The surface this binder covered, on a ricin B lectin domain-containing protein from Physalacriaceae, was made mostly of loops: a hydrophobic patch of phenylalanine, methionine and leucines, bordered by histidines and charged residues.

The target sequence was: MSLSRTRTPKLVSGVYRIISEASHSTVRVHQHGKPIVLSHRYELLGVFEQWELTEQEKGGFLIRSMGLTLGQVGAENDIMIINGGNPIAFIVEPLGDGLYTVKAPGDDGLYWNISQPPTRQHPEVHVKLGAGAVDGEFEPTQLWRFERLDDDSGAYF

The starting design, a 65-residue minibinder, was: ETRKEIIEEVIAGLDKATDSYEGWASLIISQAKKTGDYESKGKLLKALTDSYIMSVEPILERLNE

A model of the two together, with the target as the first chain:
């Protein structure tokens, strides 16, 4: 059908699991006001790993769990669910092959990032904002897949 | 050996899931009281409880290995 370098389809509003390319584990939330995490263990399944993405008219997505929205709080570039305050509309950009980056708004060039995949020795890893690759080649630690949970399903997606 | 590692992982996993459940449940209940919206918050509390059970079952199955 399509023979050329067609653009990967833009992500649409919906409910998703967000899966790290580096570790294949899901993004989870332990508690509001704490960093979102990847985990080596089975804890925090179900609604703890389900994210409602809502595209904004001005671009980006609000990303919600359990009725509260992600917003950056604190000096450590942590990404956390906030209770009150100003949520962040994250820019989700397709890279091809079902991979995406998630970028903070503005010109700082900061992306969702993990320092390492979770392991048995380091079972919980925070998802933080970090600089992207200068040459545009993102590491798997900054690449994400979105598994749609309310999907009509399409062969291409 | 292996038994000790399994028990430590089970305890850590149960602690994490339980702390998270308690924190979220407390917040949902507080929001229901504050806003009077018991219907939607009750549904959310049910979904949270189901997810907690889903999270702890595989952790506990480690004890049977």
């Amino acid at each position: 059908m399509s023979l050329s370098r067609t653009r990967t389809p833009k992500l649409v509003s919906g409910v998703y699991r967000i899966i790290s390319e580096a570790s294949h584990s899901t993004v989870r939330v332990h508690q509001h006001g704490k960093p979102i995490v990847l985990s080596h263990r089975y804890e925090l399944l179900g609604v703890f790993e389900q994210w409602e993405l809502t595209e904004q008219e001005k671009g980006g997505f609000l990303i919600r769990s359990m009725g509260l929205t992600l917003g950056q709080v604190g000096a450590e570039n942590d990404i956390m669910i906030i209770n009150g305050g100003n949520p962040i509309a994250f820019i989700v950009e397709p890279l091809g092959d079902g991979l995406y980056t998630v970028k903070a708004p503005g010109d700082d060039g900061l992306y969702w990032n993990i320092s390492q995949p979770p392991t048995r020795q380091h079972p919980e890893v925070h998802v933080k904002l970090g600089a992207g690759a200068v040459d545009g080649e993102f590491e798997p630690t900054q690449l994400w897949r979105f598994e749609r949970l309310d999907d009509d399903s399409g062969a291409y997606f | 050996e292996t038994r000790k590692e399994i028990i430590e992982e089970v305890i850590a996993g149960l602690d994490k899931a339980t702390d998270s459940y308690e924190g979220w449940a407390s917040l949902i209940i507080s929001q229901a009281k504050k806003t009077g919206d018991y219907e939607s918050k009750g549904k959310l509390l049910k979904a949270l409880t189901d997810s907690y059970i889903m999270s702890v079952e595989p952790i506990l199955e480690r004890l049977n290995e």

Two binder helices formed the interface. Binding was never measured; every structure and outcome here was a computational prediction. Each round made substitutions in the best design so far, the parent.

Round 1 paired W24Q with S51V and was strongly disfavored by the calculation. On the binder's first helix, W24 had nestled among target V29, Q31, H32, F48, M66, L68 and I81. On the second, S51 had hydrogen-bonded to the backbone of target V47. The variant could not be placed reliably, perhaps for want of the large ring, the hydroxyl, or both.

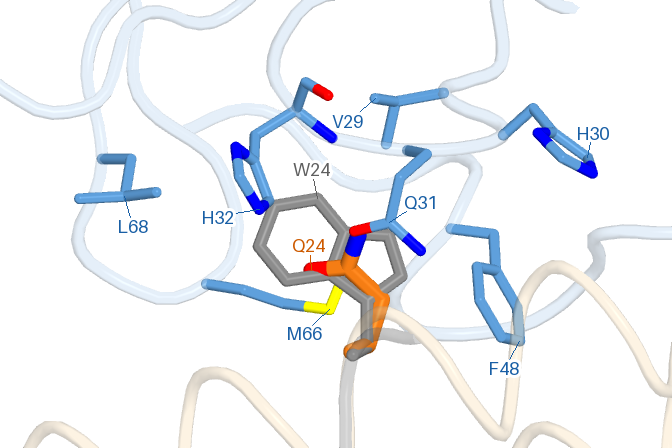
W24Q is overlaid on the parent's pose, with the old side chain gray, the new one orange, and target residues, including H32, F48 and M66, blue. Only one of the repeated predictions is pictured each time, with dashes for its possible hydrogen bonds; only those that persist from model to model count as bonds in the text.

Round 2, L27P with M54Q, was also heavily disfavored. Binder L27 had rested against target H32, and binder M54 against target L45. No dependable pose emerged. Proline may have disrupted the first helix, while glutamine would make a poorer partner for leucine.

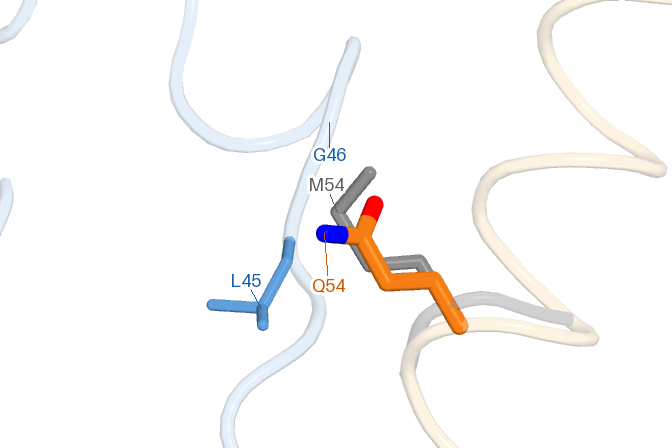
M54Q is shown with target L45 and G46.

In round 3 came E9D and K16R, and the calculation favored them. On the first helix, position 9 switched its salt bridge from target R120 to R41. R16 preserved lysine's bridge to target E124 and added a hydrogen bond to target H30, as did binder D19. That richer polar network may explain the gain. Both substitutions were carried forward.

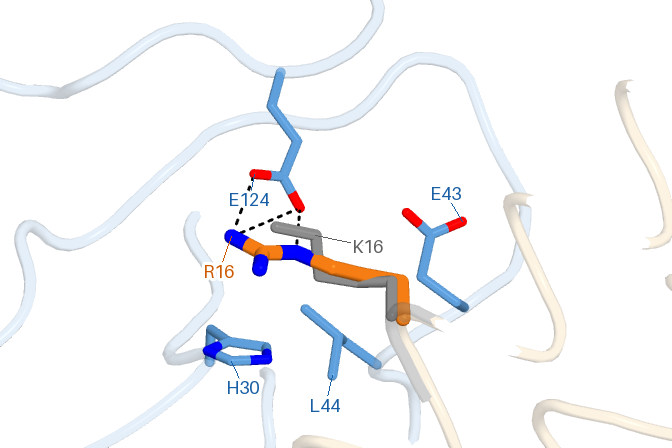
K16R appears with target H30, E43, L44 and E124.

Round 4 tried D19S and S20D, which left the calculation essentially indifferent. Binder positions 16 and 19 lost their hydrogen bonds to target H30, but D20 bonded to that histidine and reached target L44 and F48. Gains and losses plausibly canceled, and the parent stayed.

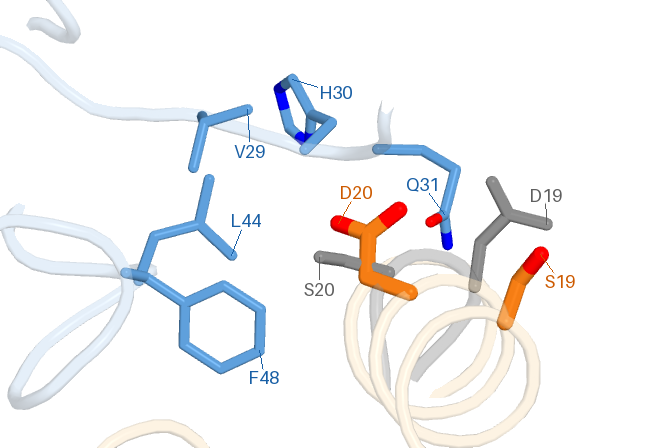
S20D and D19S are drawn with target H30, Q31, L44 and F48.

The calculation strongly disfavored round 5's R16E, S20E and S40N. Reversing the charge at position 16 removed its bonds to target H30 and E124. E20 found a salt bridge with target R28, but binder W24 lost contact with target F48. Position 40 had no stable contact either way, so the glutamates seemed the likelier cause.

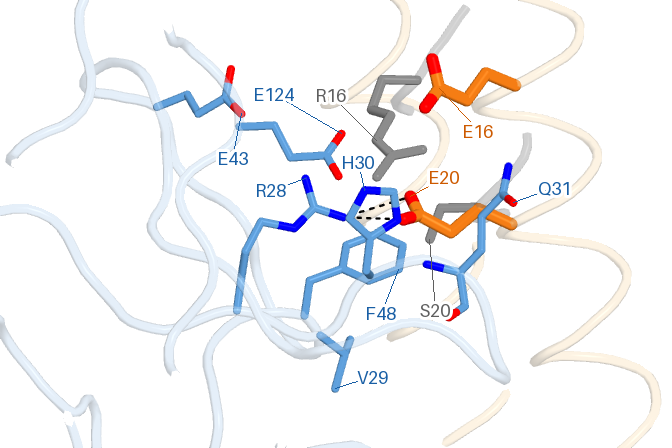
S20E and R16E appear with target R28, H30, F48 and E124.

Round 6 put L48F and P58A into the second helix and was sharply disfavored. The new phenylalanine kept leucine's contact with target F48 and added V47 and M66, while A58 gave up proline's contact with target Y42. Binder R16 and D19 also lost their hydrogen bonds to target H30, suggesting that the extra packing came with a shifted fit.

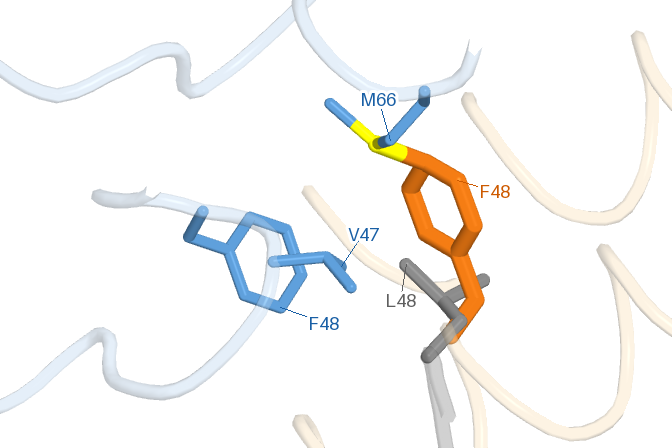
Binder L48F is shown with target V47, F48 and M66.

W24Q and L44I, in round 7, were strongly disfavored by the calculation. Binder L44 had lain against target M66 and F157, and W24 in its largely hydrophobic pocket; the variant had no trustworthy placement. Since round 1 shared W24Q, losing tryptophan was the natural suspect, although neither round isolated it.

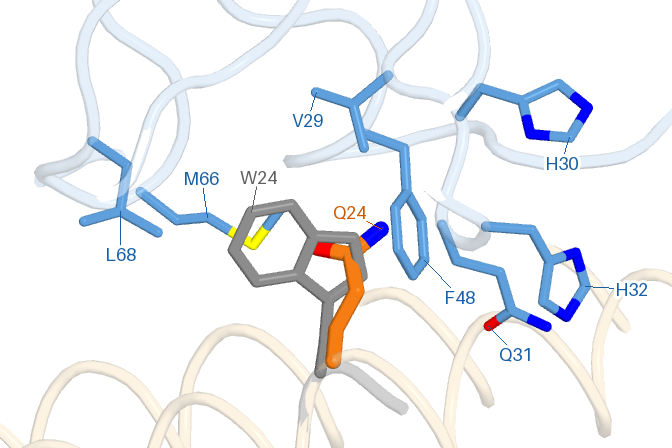
W24Q appears with target V29, H32, F48, M66 and L68.

Round 8 combined E1I with L44E, and the calculation disfavored the pair. The binder's first residue lost its salt bridge to target R120, and position 44 let go of target M66 and F157. A carboxylate was probably ill suited to those nonpolar neighbors.

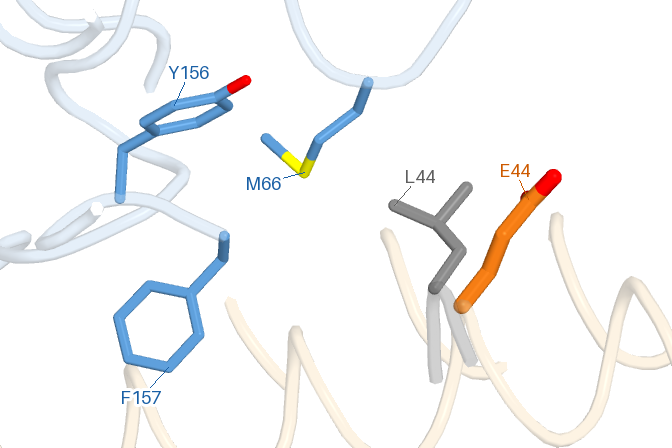
Binder L44E is drawn with target M66, Y156 and F157.

Round 9 brought E1K, S20M and Y21N, a heavily disfavored combination. K1 put positive charge beside target R120, and N21 lost tyrosine's glancing contact with target F48. M20 lay against target H30 and L44 without serine's hydrogen bonds, while binder R16 left H30. Repulsion and crowding could both have contributed.

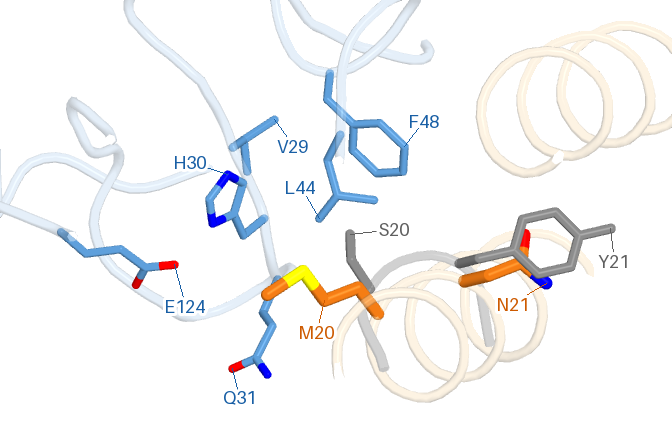
S20M and Y21N appear with target H30, Q31, L44 and F48.

In round 10, D19E, G23N and P58R were favored by the calculation. Glycine had only grazed target Q31; N23 fitted against Q31 and H32 and hydrogen-bonded to the H32 backbone. Position 19 moved its hydrogen bond from target H30 to Q31, and position 58 traded target Y42 for L45. Binder R16 left target H30 and formed a salt bridge with E43. A fuller grip on the histidine-bearing loop may have helped, and all three substitutions entered the parent.

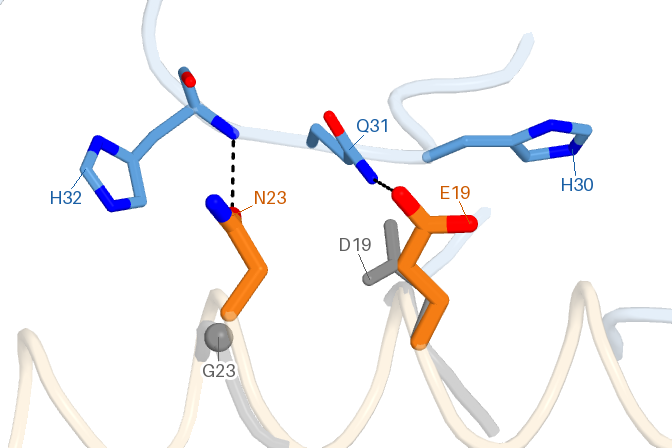
G23N and D19E are shown with target H30, Q31 and H32.

Round 11, R16E with L27K, was disfavored. K27 kept contact with target H32, reached L68 and hydrogen-bonded to N83. E16 bonded to target H30, but forfeited the E43 salt bridge and sat near the likewise negative E124. Together with round 5, this suggested that these acidic neighbors preferred a positive partner.

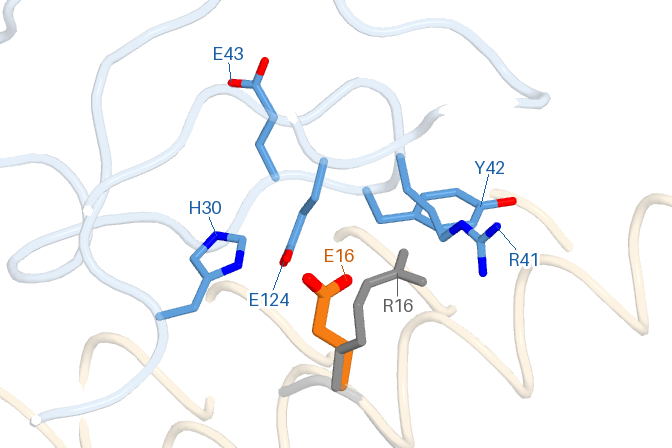
R16E appears with target H30, R41, E43 and E124.

Round 12 introduced G13A and S20A, which the calculation favored. A13 settled against target E43, which glycine had scarcely reached. A20 lost serine's hold on target H30 but stayed against target L44 and F48. Alanine suits both helices and nonpolar surfaces, which may have outweighed the salt bridges lost by binder E1 and D9. This design became the parent.

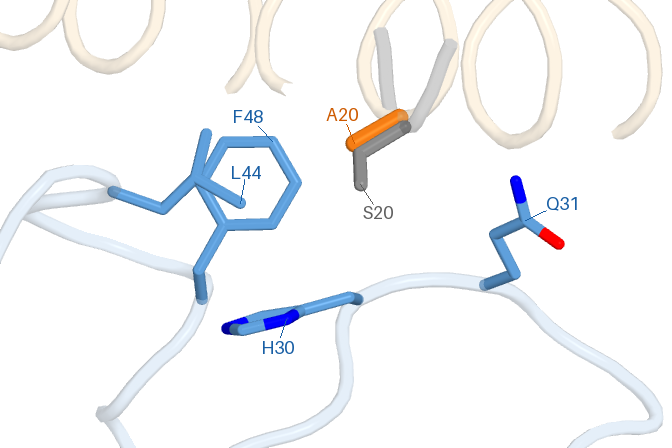
S20A is drawn with target H30, Q31, L44 and F48.

K43A and R58L followed in round 13 and were disfavored. Binder K43 had leaned on target Y156, a contact that alanine lost. Position 58 touched target L45 as either arginine or leucine. The missing lysine contact offered one explanation, though arginine's charge could also have mattered.

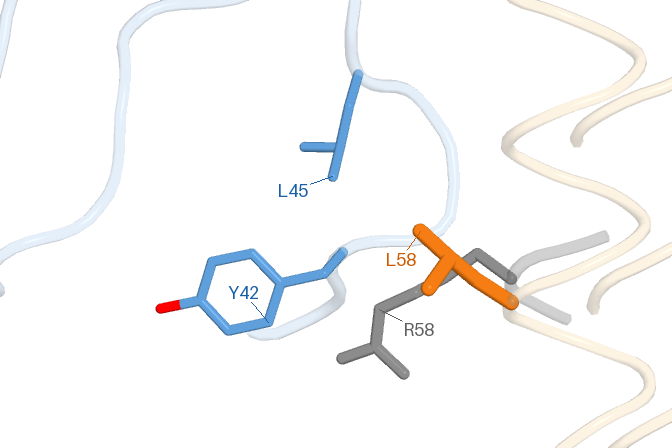
R58L appears with target Y42 and L45.

The calculation disfavored A13L, L27V and L44S in round 14. Despite its size, L13 only brushed target Y42 and E43. V27 kept target H32 but lost L68, and S44 merely skimmed target M66 and G67, where leucine had engaged M66 and Y156. Packing thinned at each site, so the cost may have been shared.

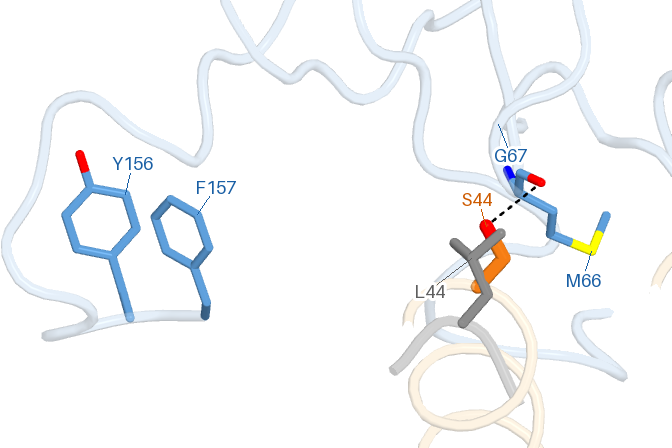
Binder L44S is shown with target M66, G67, Y156 and F157.

Round 15 coupled the reversion A20S with N23T, and the result was disfavored. Serine regained its hydrogen bond to the target H30 backbone, but threonine lost asparagine's bonds to target H32, and binder W24 slipped off target F48. The short, branched threonine may have been unable to match asparagine's reach.

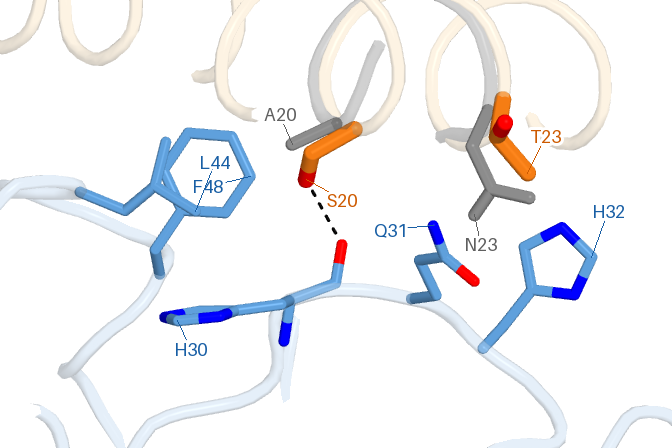
A20S and N23T appear with target H30, Q31, H32 and F48.

In round 16, E19I, L27R and S55H were strongly disfavored by the calculation. I19 lost the hydrogen bond to target Q31, and R27 exchanged target L68 for N83. H55 kept serine's bonds to the target E43 and L45 backbone and packed more widely, yet binder S51 lost contact with target F48, and binder N23 lost a bond to target H32. The bulkier histidine may have disturbed a close fit.

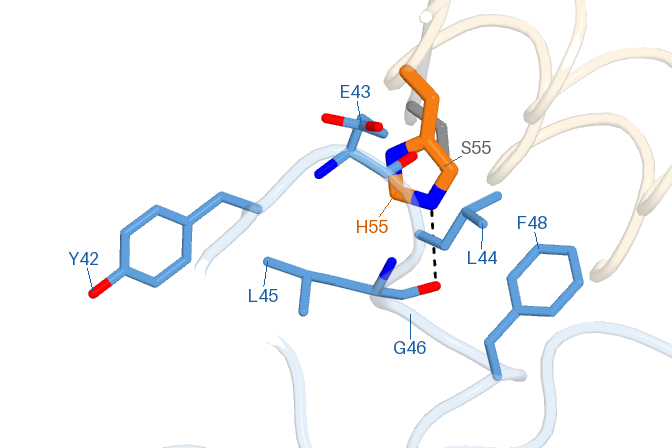
S55H is drawn with target E43, L44, L45 and F48.

The best design overall came from round 12 and was strongly favored over the start. It carried E9D, G13A, K16R, D19E, S20A, G23N and P58R.

Its sequence was: ETRKEIIEDVIAALDRATEAYENWASLIISQAKKTGDYESKGKLLKALTDSYIMSVERILERLNE

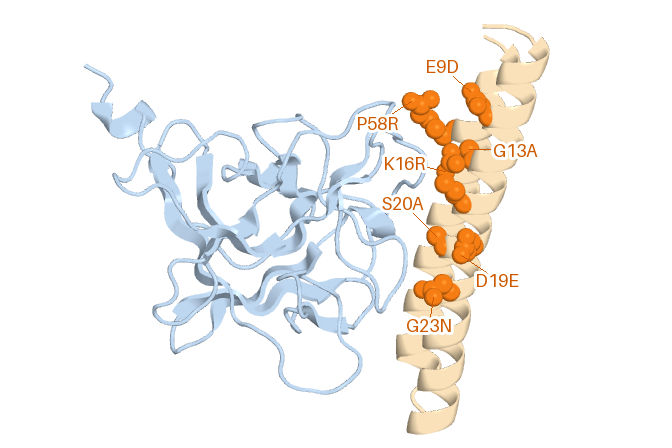
The final complex shows the target in pale blue, the binder in pale orange, and side chains that differ from the start as orange spheres.

So what did this target want from a binder? Substitutions always came in groups, so each preference was an inference. The predictions favored a hydrophobic center: tryptophan at binder position 24, in the pocket around target F48 and M66, supported by leucines at 27, 44 and 48. They favored small residues at close approaches, with alanines at 13 and 20, and serines at 51 and 55 bonding to the target backbone. Around the edge, they favored binder R16 near target E43, binder E19 and N23 along target Q31 and H32, binder K43 against target Y156, and binder M54 and R58 against target L45.

The changes to avoid, by these predictions, were glutamine at binder position 24, proline at 27, glutamate at 16, polar residues at 44, and much bulkier side chains at 20, 48 or 55. Extra contacts at one position repeatedly failed to improve designs that lost others elsewhere.